# Side-chain swaps in a nanobody against a DUF4468 protein

The target was a DUF4468 domain-containing protein from Flavobacteriaceae.

Target sequence: MSKKLILLFLLSCFCMTGQTNDNSKVETYTSRKGIYQIKYAPENWILTESTDWDVQFNDKYNLVNAYFIEYDYFISDKKLKSTIEDEYKEFGKIKNLKIYKKKINDLTVNYFECELDYKDFLYKYQGFIYNGKGGSIQMQYGAQAEAIEQNQNIIDELNNGISIIN

Starting nanobody, numbered sequentially and not by an antibody scheme: QVQLQESGGGLVQPGGSLRLSCAASGFTFSDSVMYWVRQAPEKGLEWVSTIEKDGTETYYKDSVKGRFTVSRDNAKNTLYLQMNSLKPEDAAQYYCAAPEDRSPFGLLYRGQGTQVTVSS

A model of the two together, with the target as the first chain:
């Protein structure tokens, strides 16, 4: 296939993943087990494939990264702190960890926020863990601190795109 | 080992021009999106510009749009920022940056930066 045909094929495959094309530009990712969907604005978030996560996103400028993962097991409330701390231990010790209940659409989630000093720069992370059918799901956002702060609106938008498929 | 070395900063008067360069090594430069970011004293790191892998798409912070031009030479592994019509608010340490390939945690490679000072 020519490079033009490969590019058009990739765009067609991306558009074929269950997106809607009404008068707003919204695309939809369906989770691996078919339990959840993530509706997102492609002008704000670019979906990328990953080997380690069910799906990754980055913002338009590739400053903020997000990932979503669907577990086959549950992460208990009493293990939330250690689970989050272990996530980042390869890079350093997180600080200012906050975990609290938050409502996102019909989901009551365990939301977290934390910080990491890494190679002289401050990074901020936020996201959530939800214990639904079939196991936990996790959504996480990460970037340099100012990038998170300047893009909180599109982070909130993506969180609000997550719902259960019935 | 990833290395990014910025150069071309200096002192200019308001309305002046500077051209920054960033020499990159230790990764496949042509496969990476590249950024210019800046930091003024007692301020956070501010995004300035993004350029896609092949140089065909460029993005700018609104306050620099029309005055700054990002470009890249993938054969020379070099990123550029042409800064025209400089204002005092553009004074900062400027860094080129790239995302870490194997880290989905939003971590960046950055160099030591180059200082841009705008004063009369």
């Amino acid at each position: 296939m020519s490079k033009k045909l490969i590019l058009l094929f990739l765009l067609s495959c991306f558009c074929m993943t269950g997106q809607t094309n009404d008068n707003s530009k919204v695309e939809t990712y369906t989770s691996r087990k078919g339990i959840y969907q993530i509706k997102y604005a492609p002008e704000n978030w670019i979906l990328t494939e990953s080997t380690d996560w069910d799906v990754q996103f980055n913002d338009k400028y590739n400053l903020v990264n997000a990932y979503f993962i669907e577990y086959d097991y549950f992460i208990s409330d009493k293990k939330l702190k250690s689970t989050i701390e272990d996530e980042y231990k390869e890079f350093g010790k997180i600080k200012n960890l906050k975990i609290y209940k938050k409502k996102i659409n019909d989901l009551t989630v365990n939301y977290f926020e934390c910080e990491l000093d890494y190679k002289d720069f401050l990074y901020k992370y936020q996201g959530f863990i939800y214990n639904g059918k079939g196991g936990s799901i996790q959504m996480q956002y990460g970037a340099q601190a100012e990038a998170i702060e300047q893009n909180q609106n599109i982070i909130d938008e993506l969180n609000n795109g997550i719902s259960i498929i019935n | 080992q990833v290395q990014l070395q910025e150069s071309g900063g200096g002192l200019v008067q308001p309305g002046g021009s500077l051209r920054l360069s960033c020499a990159a090594s230790g990764f496949t430069f042509s496969d990476s999106v590249m950024y210019w970011v800046r930091q003024a004293p007692e301020k956070g790191l501010e995004w300035v510009s993004t350029i896609e892998k092949d140089g065909t798409e460029t993005y700018y912070k609104d306050s620099v749009k029309g005055r700054f031009t990002v470009s890249r030479d993938n054969a020379k592994n070099t990123l550029y920022l042409q800064m025209n019509s400089l204002k005092p608010e553009d004074a900062a340490q400027y860094y080129c940056a790239a995302p870490e390939d194997r880290s989905p945690f939003g971590l960046l490679y950055r160099g030591q930066g180059t200082q841009v000072t705008v004063s009369s």

All structures and binding outcomes here are computational predictions, and none came from an assay.

## 1. L107Q

The predicted outcome of L107Q was a large loss of binding. Leu107, in the binder's CDR3, had rested against the target's Phe91, Tyr118 and Tyr123. With glutamine there, the complex could not be modelled reliably. A polar amide was probably a poor partner for those aromatic rings. The starting design remained the baseline.

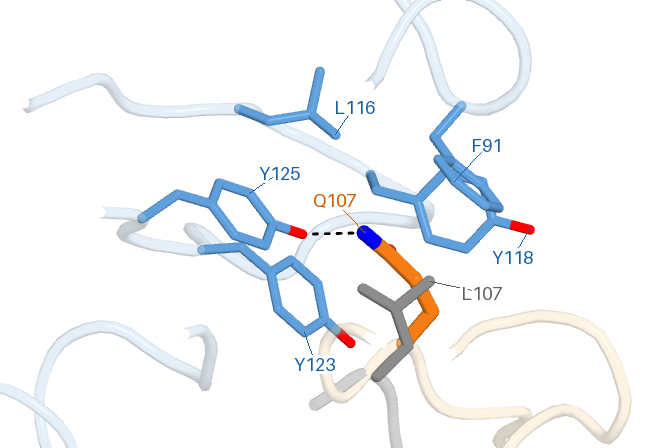
L107Q near target Phe91, Tyr118 and Tyr123, with the old side chain in gray, the new one in orange and target residues in blue. Throughout, dashed lines are the polar contacts of just the one model drawn; some don't hold up in repeat predictions, and the text doesn't count them.

## 2. Y35V/E100L

Y35V/E100L severely compromised predicted affinity and was dropped. Tyr35 in CDR1 had touched target Asn62 and Leu63 and hydrogen-bonded to the Asn62 backbone, while Glu100 in CDR3 had hydrogen-bonded to target Tyr118. Neither new side chain could make such bonds, but no trustworthy structure emerged, and the blame could not be divided between the swaps.

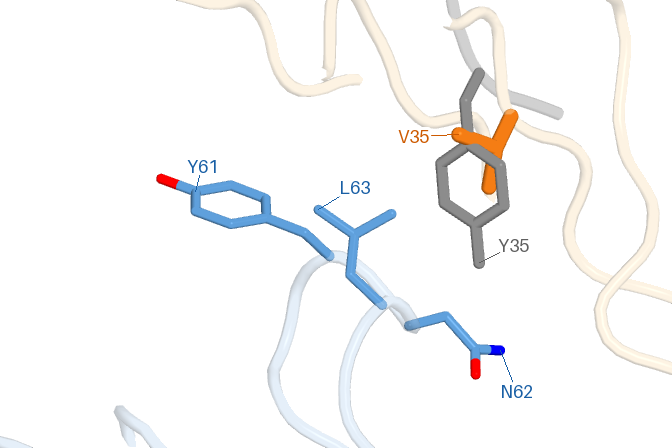
Y35V beside target Tyr61, Asn62 and Leu63.

## 3. L107F

With L107F, the nanobody was predicted to bind about as well as before. Phenylalanine kept leucine's aromatic partners and also reached target Leu116. Elsewhere, binder Tyr35 gained a hydrogen bond to the target's Tyr61 backbone, but some packing against target Lys60, Asn62 and Gln144 disappeared. These changes may have cancelled out, and the baseline stood.

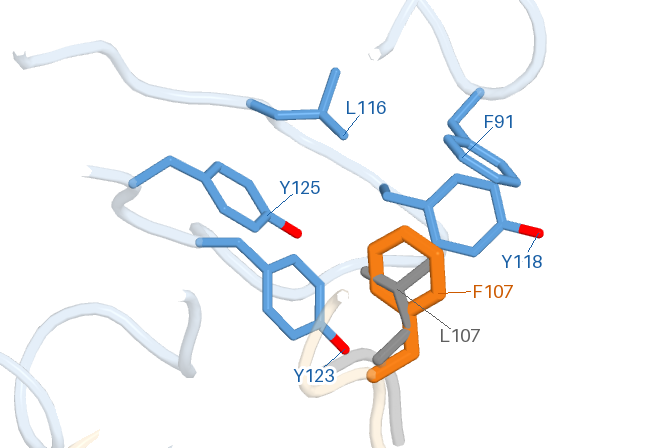
L107F among target Phe91, Leu116, Tyr118 and Tyr123.

## 4. Y35W

For Y35W, the computed result was a loss of binding. Tryptophan still lay against target Asn62 and Leu63, but its hydrogen bond went to the backbone of Tyr61 instead of Asn62. Tyrosine's size and hydroxyl position perhaps suited this target loop better, and Tyr35 stayed in the binder.

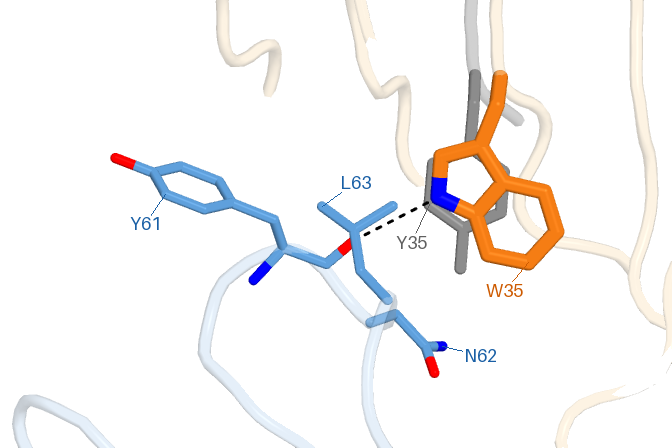
Y35W with target Tyr61, Asn62 and Leu63.

## 5. G106L

The G106L swap sharply reduced predicted affinity and was discarded. Gly106 in CDR3 had only grazed target Asn65, Tyr123, Gly142, Ala143 and Gln144. The variant gave no dependable model to inspect, but leucine may have been too bulky for the gap, or the loop may have needed glycine's backbone freedom.

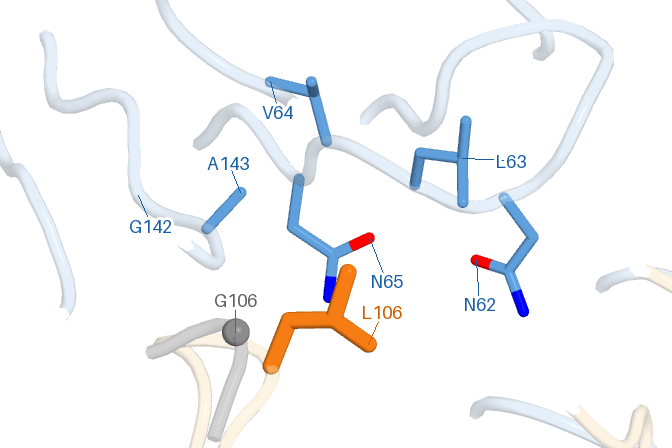
G106L near target Leu63, Asn65, Gly142 and Ala143.

## 6. F105L

As for F105L, the nanobody ended up binding worse in the prediction. Phe105 in CDR3 had sat among target Trp53, Glu87, Tyr88, Phe91, Tyr125 and Gln140. Leucine preserved the hydrogen bond from its backbone to Tyr125 but no longer reached Trp53, Glu87 or Gln140. It seemed to underfill this largely aromatic site, and was not kept.

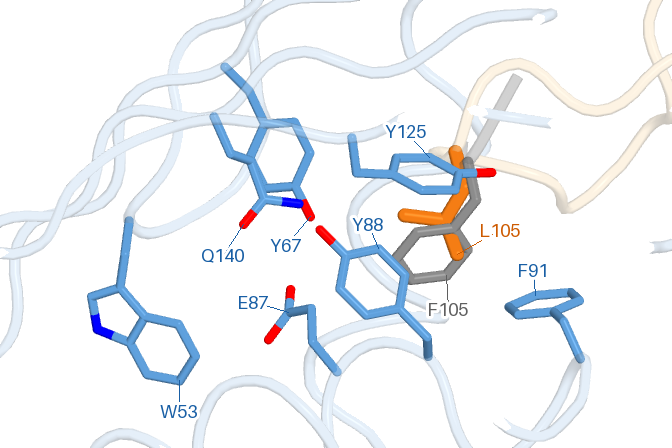
F105L among target Trp53, Glu87, Tyr88, Phe91, Tyr125 and Gln140.

## 7. F105W

The predicted effect of F105W on binding was an improvement. The nanobody shifted on the target, and tryptophan settled against Tyr88, Ile94 and the strand residues Cys114, Glu115, Leu116, Tyr123, Lys124 and Tyr125. Its backbone hydrogen-bonded to that of target Ala143.

The broad indole probably buried more surface against those strands. The shift may have helped too, since it brought binder Tyr95 onto target Phe121 and gave binder Arg102 a salt bridge to target Glu90. This variant became the baseline.

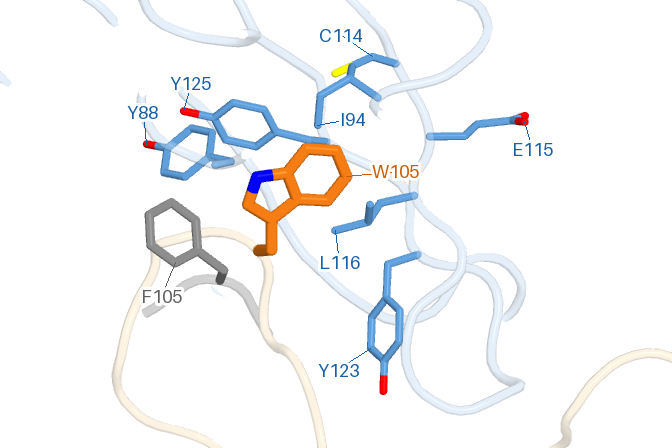
F105W with target Tyr88, Ile94, Cys114, Leu116, Tyr123 and Tyr125.

## 8. W105Y

W105Y weakened modelled affinity relative to the new baseline. The binder moved again, and tyrosine occupied roughly the old phenylalanine site by target Trp53, Phe91 and Gln140. It added a hydrogen bond to target Glu87, which apparently did not make up for losing tryptophan's packing along the strands. Trp105 was retained.

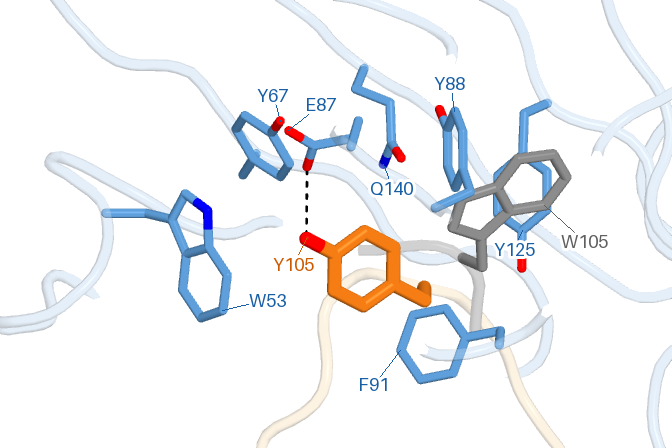
W105Y among target Trp53, Tyr67, Glu87, Tyr88, Phe91 and Tyr125.

## 9. L107F with Trp105 in place

With L107F on this baseline, the nanobody was predicted to bind worse. The ring again added target Leu116 to leucine's partners, while the binder's framework Tyr95 came away from target Phe121. That loss may have mattered, as the local contacts did not explain the decline. The baseline was unchanged.

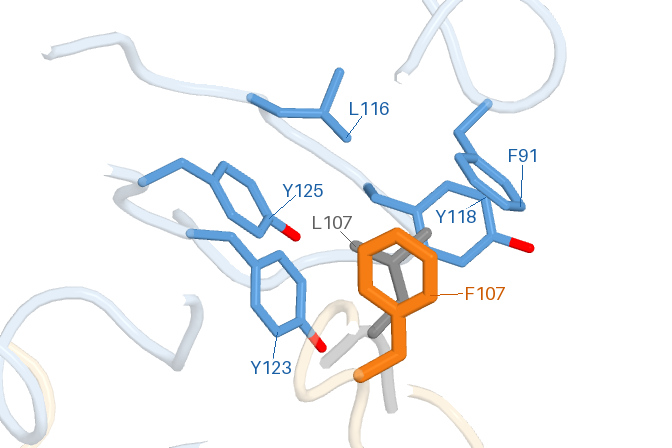
L107F beside target Phe91, Leu116, Tyr118, Tyr123 and Tyr125.

## 10. E52Y/L108W

The computed outcome of E52Y/L108W was a gain in binding. In CDR2, Glu52 had scarcely reached target Asn62, whereas tyrosine hydrogen-bonded to the backbone of target Lys60. In CDR3, Trp108 kept leucine's contact with target Gln144 and its backbone bond to Tyr123, and also spread over Leu63 and Phe121.

The binder's Arg102 lost its salt bridge to target Glu90, so that pairing looked dispensable. The new hydrogen bond, the wider hydrophobic cover or both could have driven the gain, since neither swap was tested alone. Both were carried forward.

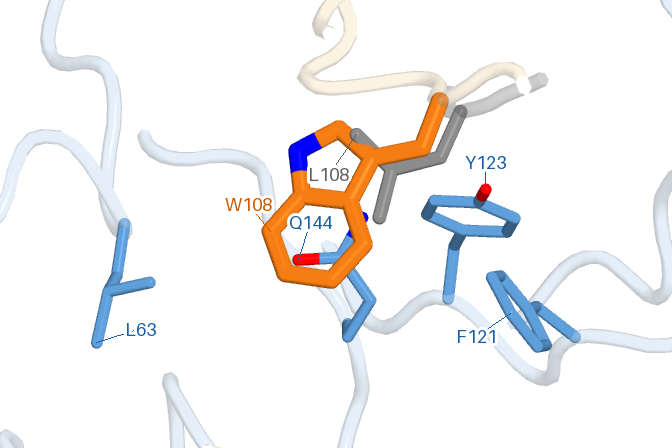
L108W with target Leu63, Phe121, Tyr123 and Gln144.

## 11. L107F with Tyr52, Trp105 and Trp108 in place

Here L107F boosted predicted affinity and joined the baseline. Phenylalanine met target Phe91, Leu116, Tyr118 and Tyr123, just as in its earlier variants. Its CDR3 neighbours gained contacts, however: Arg102 hydrogen-bonded to target Tyr118, Ser103 leaned on Phe91, and Pro104 on Tyr88.

The same swap had now been neutral, harmful and helpful with the same direct partners. Its value therefore seemed to depend on how the surrounding loop was seated.

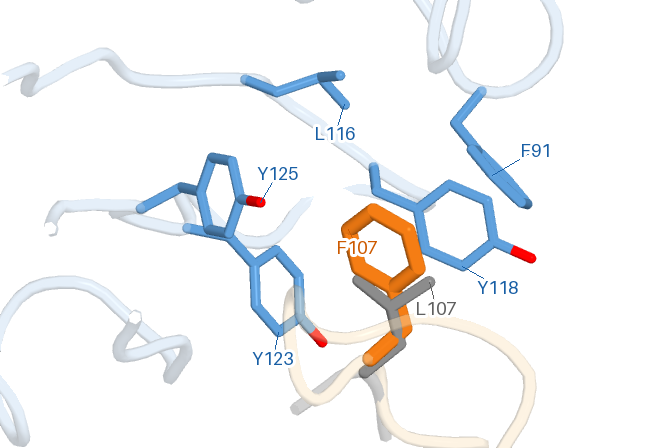
L107F against target Phe91, Leu116, Tyr118 and Tyr123.

## 12. G106M/F107I

G106M/F107I left the nanobody binding worse in the model and was not adopted. Methionine pressed against target Leu63, Asn65, Gly142 and Ala143, where glycine had made little contact, while isoleucine gave up target Leu116. Binder Glu100 also lost its hydrogen bond to target Tyr118 and its salt bridge to Lys119. Either swap could have unsettled the loop.

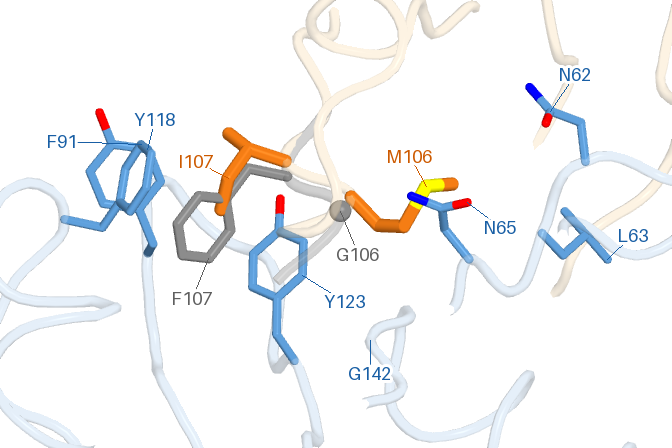
G106M/F107I near target Leu63, Asn65, Phe91, Tyr118, Tyr123 and Gly142.

## 13. P99M/E100M

The predicted result of P99M/E100M, both in CDR3, was a loss of binding. Met99, like proline, only skimmed the target around Asn62. Met100 still touched target Tyr118 but could not reproduce glutamate's hydrogen bond to it or the salt bridge to Lys119. Losing the charge was a plausible cause, though losing proline's rigidity could also have contributed. Neither swap was kept.

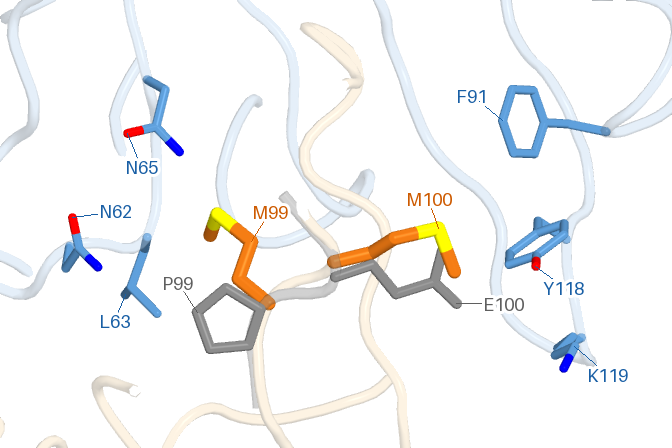
P99M/E100M with target Asn62, Leu63, Asn65, Tyr118 and Lys119.

## 14. Y59A

Y59A cut computed affinity drastically and was rejected. Tyr59 in CDR2 had lain against target Tyr61, and alanine still touched that residue, so the contacts alone did not account for so large a drop. A methyl group presumably offered much less surface than an aromatic ring.

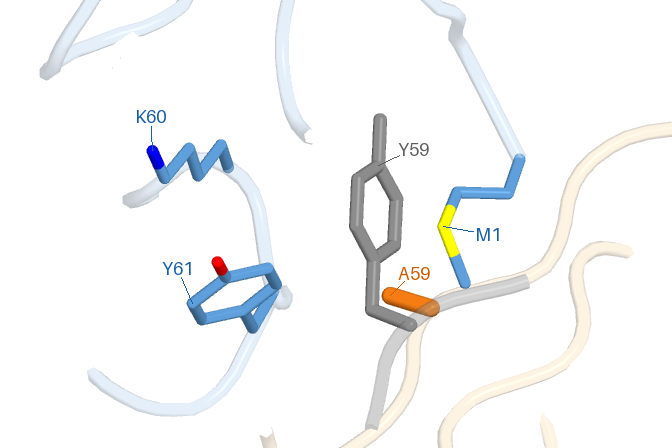
Y59A beside target Lys60 and Tyr61.

## 15. V33I

As for V33I, predicted binding ended up about where it had been. In CDR1, the longer side chain turned a glancing contact with target Asn62 into a closer one. An extra carbon against a polar loop residue was probably worth little, and the baseline kept valine.

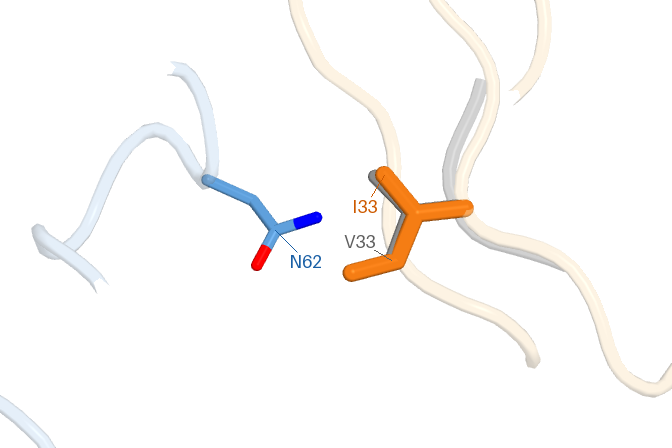
V33I next to target Asn62.

## 16. W105E

The modelled outcome of W105E was weaker binding. The nanobody shifted, and glutamate lay against target Tyr88 and Phe91 without tryptophan's packing on the strands. Binder Glu100 also lost its hold on target Tyr118 and Lys119. A smaller, charged side chain likely suited this hydrophobic region poorly, and Trp105 stayed.

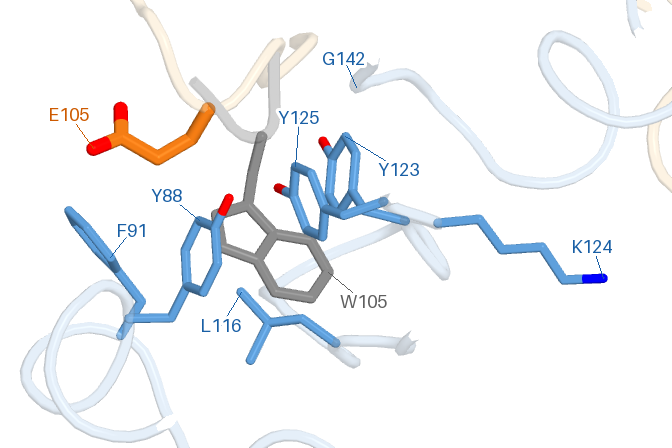
W105E near target Tyr88, Phe91, Leu116, Tyr123 and Tyr125.

## 17. P99Q

The P99Q swap compromised predicted affinity and was left out. Proline had hardly contacted the target, and glutamine added a hydrogen bond to target Asn65. In the binder's framework, though, Leu45 parted from target Gln144, and Arg110 lost its bond to the target's Lys119 backbone. Proline may have served mainly to shape CDR3, which would also fit the P99M/E100M result.

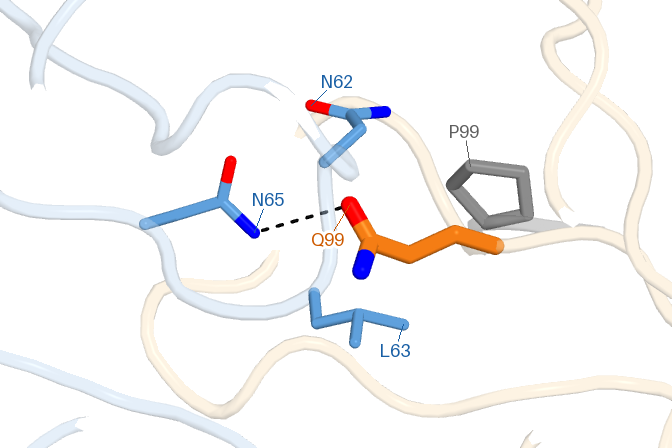
P99Q with target Asn62, Leu63 and Asn65.

## The resulting design

The best design carried E52Y/F105W/L107F/L108W. It was predicted to bind far better than the starting nanobody, and its interface was modelled with confidence.

Final sequence: QVQLQESGGGLVQPGGSLRLSCAASGFTFSDSVMYWVRQAPEKGLEWVSTIYKDGTETYYKDSVKGRFTVSRDNAKNTLYLQMNSLKPEDAAQYYCAAPEDRSPWGFWYRGQGTQVTVSS

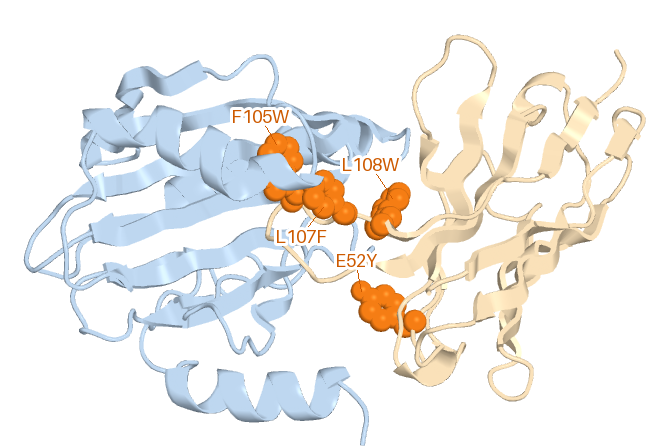
The whole final complex, with the target in pale blue, the binder in pale orange and the side chains changed by E52Y/F105W/L107F/L108W as orange spheres.

## What this target wanted from a binder

The predictions favored large aromatic side chains in CDR3. The clearest case was tryptophan at binder position 105, lying against target Tyr88, Ile94 and the strands bearing Leu116 and Tyr125. Phenylalanine was preferred at 107, facing target Phe91, Leu116, Tyr118 and Tyr123, but only once the binder had Tyr52 and Trp108. Those were favored as a pair, with Tyr52 bonding to the target's Lys60 backbone and Trp108 covering its Leu63, Phe121 and Gln144.

Around that core, the predictions supported keeping binder Tyr35 and Tyr59 against the target loop from Tyr61 to Leu63. They also favored Gly106 and Pro99, probably for fit and loop shape. Binder Glu100 looked well matched to target Tyr118 and Lys119, although it was never swapped alone.

The changes to avoid, by these predictions, were a smaller or charged residue at binder position 105, a polar amide at 107, bulk at 106, tryptophan at 35 and removal of the ring at 59. An added contact or hydrogen bond was not enough on its own, particularly when contacts elsewhere came apart.